# Substitutions in a minibinder against a Lactobacillales tyrosine-protein phosphatase

Target phosphatase sequence: MIDLHCHILPNIDDGPDSVAAAVAMAKKAVNQGIQHVLCTPHYNDKYHNKKNEIISAVDELQFILDDKKIPLKLYEGQEVRIFRELEEAIARDEILFADVTDRYLLVEFPSDEIPIYAERLMYDLRVKEIVPIIVHPERNRGFQKDTEAIYSFLSMGCLAQLTAPSLIGRFGKEVQKLSHHFVANHIVQMIASDAHGINKRNFYLKEAYQYVARHFGHDLVHDMKEVSRSIINGDEVSFTPYK

Starting sequence of the 71-residue binder: MKSFREIAEEKYEKHLKKYEELLAKGDDSPETLEELSYLLRSMEGAAHLIEIYKKEEAGEDPDDDDRRWIR

Modelled complex:
């Protein structure tokens, strides 16, 4: 399995606060059947780690995992909080994408709204052949209040990523119900952990795929895993059209 | 509109130029060596995509190893 959304780098954001905690997360990822992790520290008003600092942090943790014989491959990335100047930051080469050809970008909306500039900004990124991935829309109050609002972004070619614990009820029944709806209607094309630790905000990626298999079938699980592989490689995504 | 191959080729050339500029500086600090390693991995990933897309444009099917590849 490939996990495209994980806060595993130590002392860089609200993820692990020690190397030992990061190693514990890596062991948990392996036990979940994860072989590849995109490391996606926050890029926002509170955490503004530079691109080179993230690359260095990934290389340092990878060395530790290899020394400990933990069979997990790490990749540099970011979870970017949407902001008005995002296009300029990309042009200055300040942003890490999910892939090395700078095609797929993980974009987080504020938890309490859909920003009024978001549609225009996402459209402008699409014009530049960048594919935004709207992460955890099921946890955004704007999409919770108006589930149809996501279709504006999907219609311009954005993708959406579900957080694994949302689907299995770890964030409550209402978030789970919305998550199930998003999977059923092909609104989301992939699932990732958004893990921050092993005690709180754990992985649940294996359990989320088991839920998809039970409720929607193994073909959808296969398709979601292939989408994740295409994204980490920067390859074209093929998916079932949303409804 | 640019093809997926053309996008990958542009990224390859951008990173090759940056790689050559960093080498020319002669800085062997850990930060520079890590950036050079990243640029090499990026060029390798782009080159793999370029080869897949060239095969497809020539009417060939990519083999199973190309489809299962993870950078």

The modelled site centred on two target loop segments, Ala98 to Arg103 and Gly234 to Glu236, together with nearby strand residues such as Glu76 and the helix carrying Ile55, Ser56 and Asp59. The binder met this surface with its first two helices, part of its third helix and its C-terminal tail. All structures and binding outcomes described here were computational estimates, and none was measured.

Each variant was made from, and compared with, the best design up to that point, called the reference. The starting design was the first reference.

## 1. Positions 4 and 38

Glutamine in place of Phe4, with glutamate in place of Tyr38, was expected to hurt binding severely. In the reference, Phe4 of helix 1 lay against target Arg103 and Glu236, while Tyr38 of helix 2 covered target Ile55 and Glu76. The variant could not be placed reliably on the target. Losing two aromatic surfaces and bringing a negative charge near Glu76 were plausible causes, but their effects could not be separated.

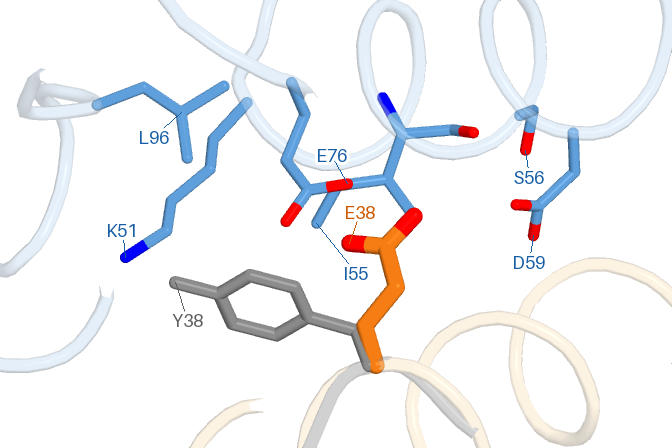
Glutamate in place of Tyr38, overlaid on the reference pose near target Ile55, Glu76 and Leu96, with the old side chain gray, the new one orange and target residues blue. In every panel, a dashed line is a polar contact in that particular model; the discussion ignores those that don't recur across predictions.

## 2. Positions 38 and 46

The next variant carried valine in place of Tyr38 and leucine in place of Ala46, a pair predicted to hurt greatly. No dependable bound arrangement emerged. Valine may have been too short to reach target Ile55 and Glu76 as the tyrosine ring had. Ala46 had only grazed target Thr101, and whether leucine fitted there remained unresolved.

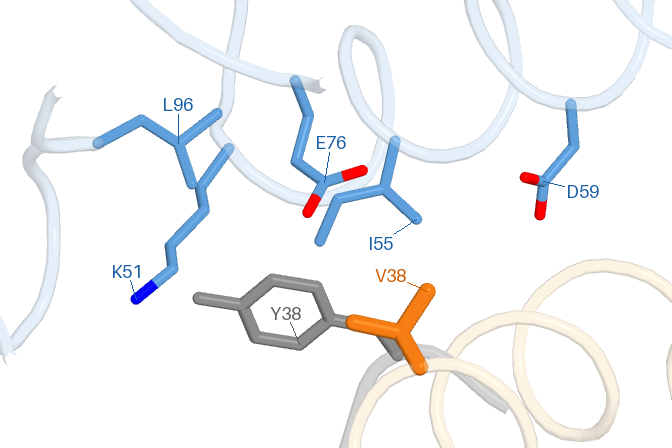
Valine in place of Tyr38, overlaid on the reference pose near target Ile55, Glu76 and Leu96.

## 3. Positions 53 and 68

With lysine in place of Tyr53 and tryptophan in place of Arg68, binding was expected to suffer badly. Tyr53 had formed a hydrogen bond with target Asp235, whereas Arg68 had scarcely reached target Arg229. Lysine can in principle pair with aspartate, but the variant's model was too uncertain to show new contacts, and either substitution could have been responsible.

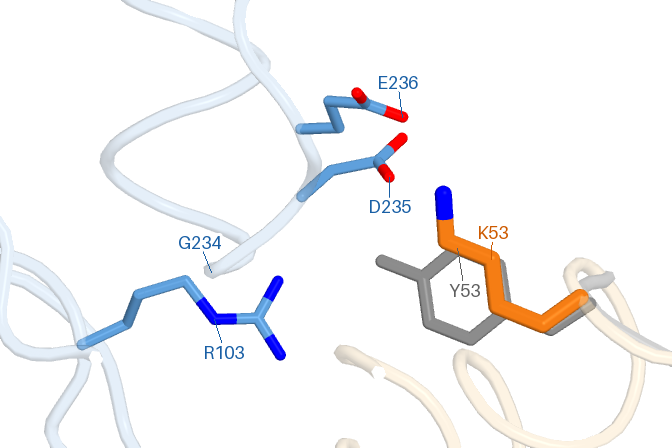
Lysine in place of Tyr53, overlaid on the reference pose near target Gly234, Asp235 and Glu236.

## 4. Positions 45 and 49

Phenylalanine in place of Gly45 and glutamine in place of Leu49 were together expected to hurt substantially. Gly45 had sat just within reach of target Val100, and Leu49, a helical turn away, had rested on target Gly234 and Asp235. The variant lacked a trustworthy pose. A large ring may have crowded the space between helix and target, and glutamine may have weakened the packing that leucine supplied.

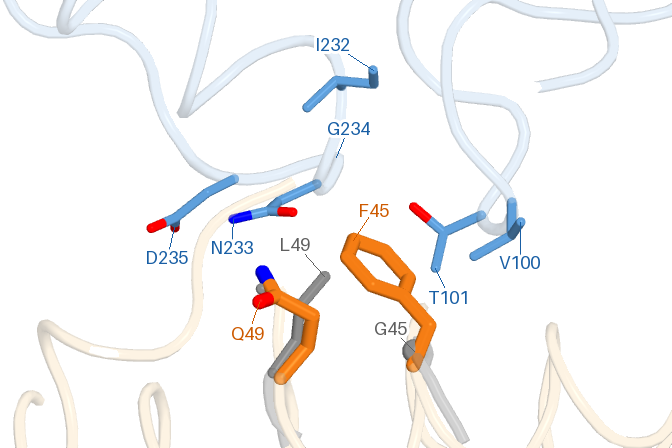
Phenylalanine in place of Gly45 and glutamine in place of Leu49, overlaid on the reference pose near target Val100, Gly234 and Asp235.

## 5. Positions 42 and 69

Combining glutamine in place of Ser42 with arginine in place of Trp69 was predicted to do considerable harm. Ser42 had touched target Val100 and hydrogen-bonded to its backbone, and Trp69 in the tail had lain against target Asn233. Both fits may have been disrupted, although no reliable complex was available to confirm this.

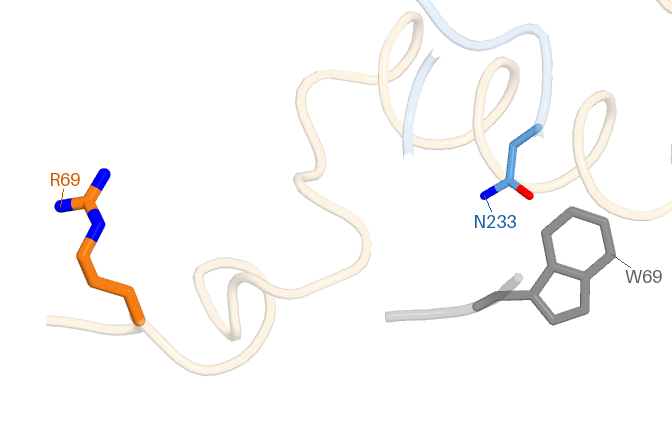
Arginine in place of Trp69, overlaid on the reference pose beside target Asn233.

## 6. Position 42

On its own, methionine in place of Ser42 was expected to hurt severely. The variant's position on the target was uncertain. Methionine has no hydroxyl to preserve the hydrogen bond to the backbone of target Val100, and in this background its larger nonpolar surface apparently did not compensate.

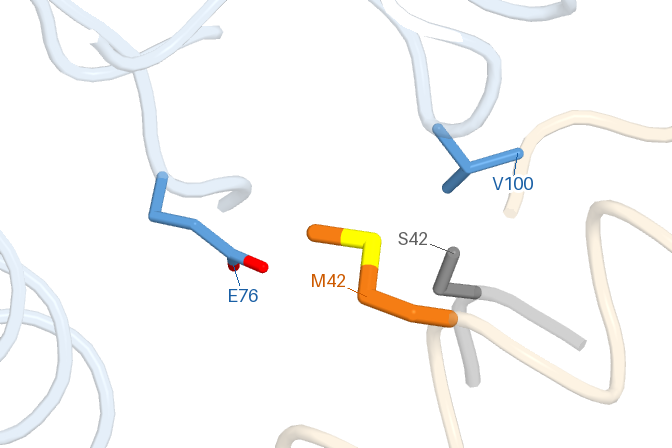
Methionine in place of Ser42, with target Glu76 and Val100.

## 7. Position 67

Glutamine in place of Arg67 brought a large drop in predicted binding. Arg67 of helix 3 had hydrogen-bonded to target Arg229 through its own backbone, which glutamine could equally have done. The variant yielded no credible pose, and the contacts did not explain the result.

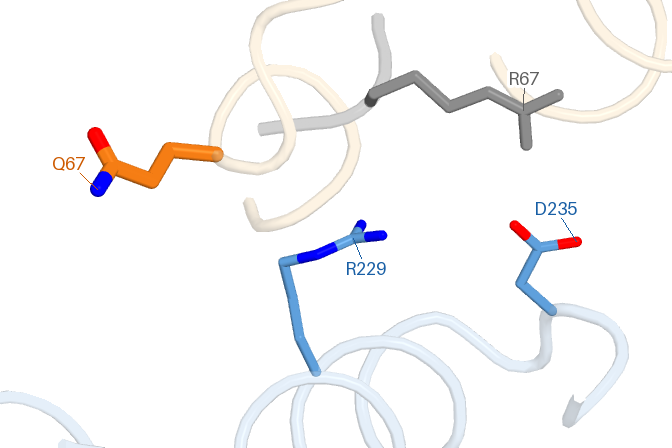
Glutamine in place of Arg67, overlaid on the reference pose near target Arg229 and Asp235.

## 8. Positions 49 and 67

Histidine in place of Leu49, paired with valine in place of Arg67, was expected to hurt markedly. The original residues had supplied packing against target Gly234 and Asp235 and a backbone hydrogen bond to target Arg229, respectively. New contacts could not be assigned. Variant 7 made the loss of arginine a reasonable suspect, but neither substitution was examined alone.

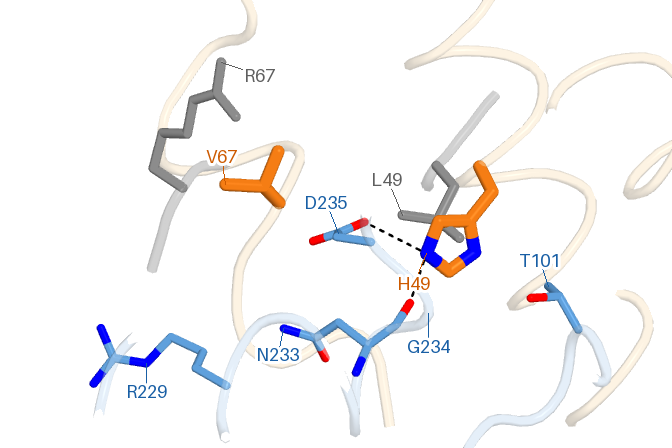
Histidine in place of Leu49 and valine in place of Arg67, with target Thr101, Arg229, Gly234 and Asp235.

## 9. Positions 49 and 71

When histidine in place of Leu49 was combined with alanine in place of Arg71, expected binding was essentially unchanged. His49 lay against target Thr101 and Gly234 and hydrogen-bonded to Asp235 and the backbones of Asn233 and Gly234. Arg71 had contacted target Tyr75 and Val100, formed a salt bridge with Glu76 and bonded to the backbones of Ala98 and Ile232. Ala71 touched only target His36.

Elsewhere, binder Lys11 gained a hydrogen bond to the backbone of target Thr101 but approached the like-charged Arg103, and binder Tyr53 and Arg67 lost their hydrogen bonds. Gains and losses may have offset each other. The starting design remained the reference.

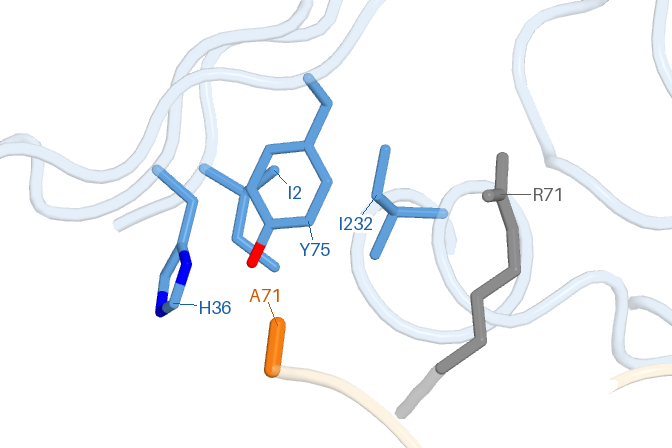
Alanine in place of Arg71, with the reference binder overlaid on the new pose near target His36, Tyr75 and Ile232.

## 10. Positions 42 and 46

Methionine in place of Ser42, together with valine in place of Ala46, was expected to help, and this variant became the reference. Met42 rested on target Val100 without the serine's hydrogen bond. Val46 engaged both target Val100 and Thr101, where alanine had only brushed Thr101. Binder Lys14 gained a salt bridge with target Asp102, while binder Arg71 lost its bridge with target Glu76.

Comparison with variant 6 showed that Val46 made the difference when Met42 was present, perhaps by completing a nonpolar patch around Val100. Whether valine would have helped without methionine was not tested.

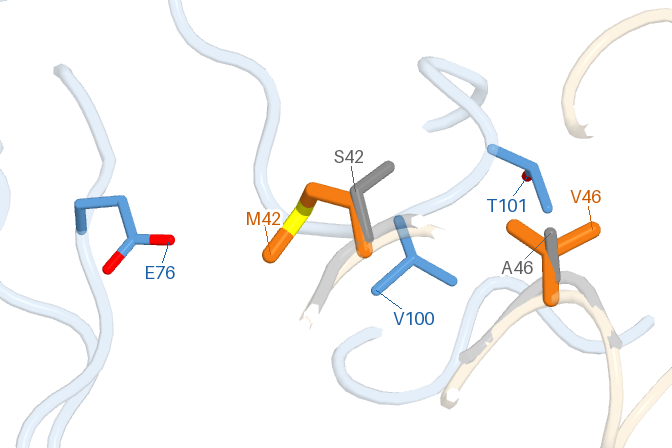
Methionine in place of Ser42 and valine in place of Ala46, with target Glu76, Val100 and Thr101.

## 11. Position 34

Threonine in place of Glu34 was predicted to help and was carried forward. Glutamate had hydrogen-bonded to target Ser56, but it had also held a negative charge close to target Asp59. The neutral threonine instead sat against target Ile55, so relief of repulsion probably outweighed the lost bond. In the tail, the backbone of Trp69 gained a hydrogen bond to target Arg229, and Arg71 gained packing against target Asp99 and Ile232. Binder Phe4 no longer leaned on target Arg103.

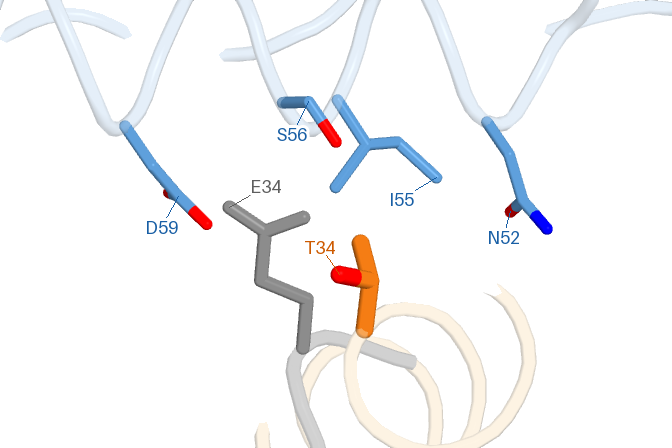
Threonine in place of Glu34, with target Ile55, Ser56 and Asp59.

## 12. Position 11

Leucine in place of Lys11 was expected to hurt greatly. Lys11 had rested on target Thr101 in the reference, and the variant could not be positioned with confidence. A bulky, branched side chain may have fitted this loop less readily than flexible lysine, though the contacts did not establish that.

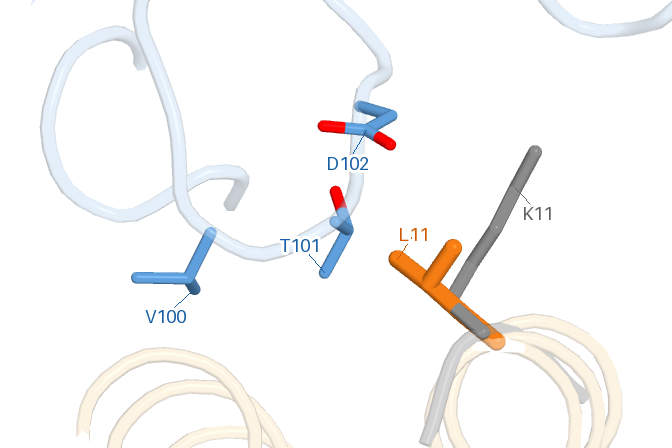
Leucine in place of Lys11, overlaid on the reference pose near target Val100, Thr101 and Asp102.

## 13. Positions 11 and 34

A variant with alanine in place of Lys11 and serine in place of Thr34 was expected to help, and both substitutions entered the reference. Ala11 kept the contact with target Thr101. Ser34 exchanged the threonine's packing on target Ile55 for contact and a hydrogen bond with target Asp59. Along helix 1, Phe4 regained packing against target Arg103, as did Ile7 against target Glu129.

Neither substitution could be credited alone. The tolerance of alanine did suggest that variant 12 had suffered from the shape of leucine more than from the loss of charge.

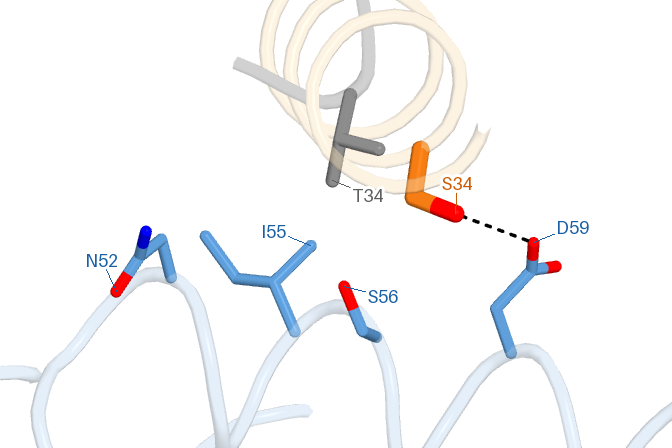
Serine in place of Thr34, with target Ile55, Ser56 and Asp59.

## 14. Positions 34 and 69

Glutamine in place of Ser34, with arginine in place of Trp69, was predicted to hurt severely. The binder adopted a different pose, in which Gln34 lacked the hydrogen bond to target Asp59 and merely skimmed target Ala20. Arg69 still touched target Asn233 and formed a salt bridge with target Asp235, but the bonds from its backbone to Arg229 and Asn233 were gone. Both variants containing Arg69 fared poorly, although each also carried another substitution.

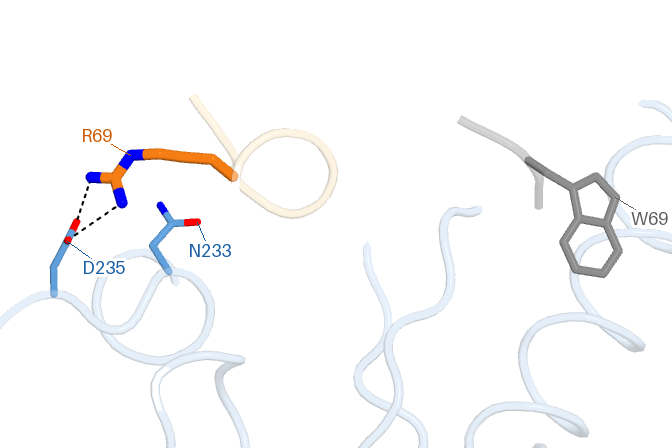
Arginine in place of Trp69, with the reference binder overlaid on the new pose near target Asn233 and Asp235.

## 15. Position 15

With isoleucine in place of His15, binding was expected to weaken sharply, and the reference was retained. His15 of helix 1 had hydrogen-bonded to the backbone of target Val100, which an isoleucine side chain cannot do. That loss was a likely cause, though the variant gave no reliable pose to inspect.

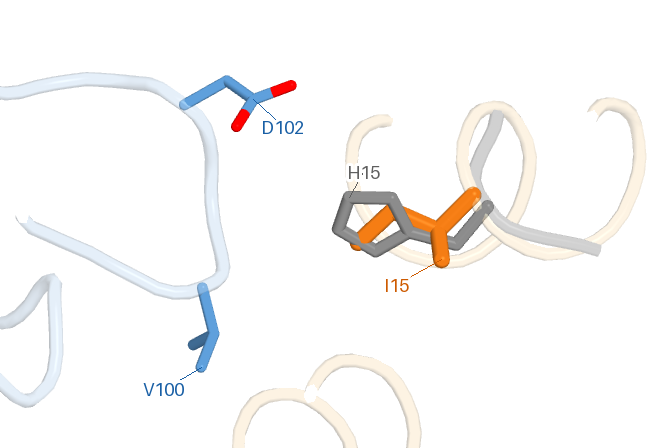
Isoleucine in place of His15, overlaid on the reference pose near target Val100 and Asp102.

## The final design

Variant 13 was the best overall, with predicted binding far better than that of the start. It carried alanine in place of Lys11, serine in place of Glu34, methionine in place of Ser42 and valine in place of Ala46.

Final binder sequence: MKSFREIAEEAYEKHLKKYEELLAKGDDSPETLSELSYLLRMMEGVAHLIEIYKKEEAGEDPDDDDRRWIR

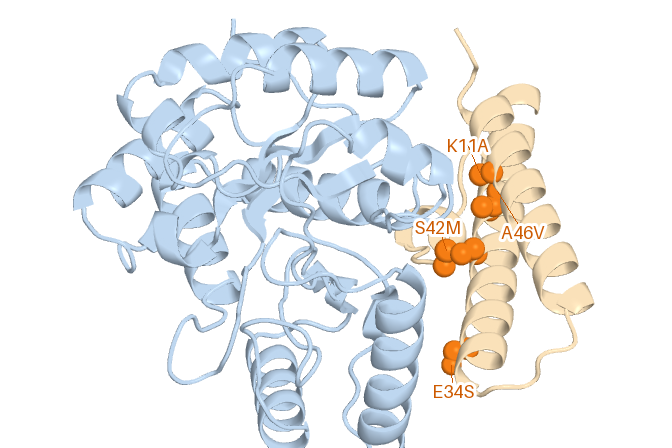
The whole final complex, with the target pale blue, the binder pale orange and side chains that differ from the start shown as orange spheres.

## What the predictions favored

At the centre of the site, the predictions favored nonpolar cover for target Val100 from binder Met42 and Val46 together, with His15 hydrogen-bonding to its backbone. Near target Asp59, they preferred a small, neutral, hydroxyl-bearing residue at binder position 34 to glutamate. Alanine sufficed at position 11. Positive side chains met the target's acidic residues, with binder Lys14 pairing with Asp93 and Asp102, Lys18 with Asp93, and Arg41 with Glu76, although these positions were never varied.

Aromatic or aliphatic binder residues supplied much of the remaining packing: Phe4, Ile7, Tyr38, Leu49 and Tyr53 on the helices, and Trp69 and Ile70 in the tail. Binder Arg71 added packing and hydrogen bonds, but alanine was tolerated there alongside His49.

The clearest substitutions to avoid were leucine at position 11, isoleucine at 15, glutamine at 67, and methionine at 42 without Val46. The predictions also disfavored every variant that replaced Phe4, Tyr38, Tyr53 or Trp69 or enlarged Gly45, though that evidence came only from paired substitutions.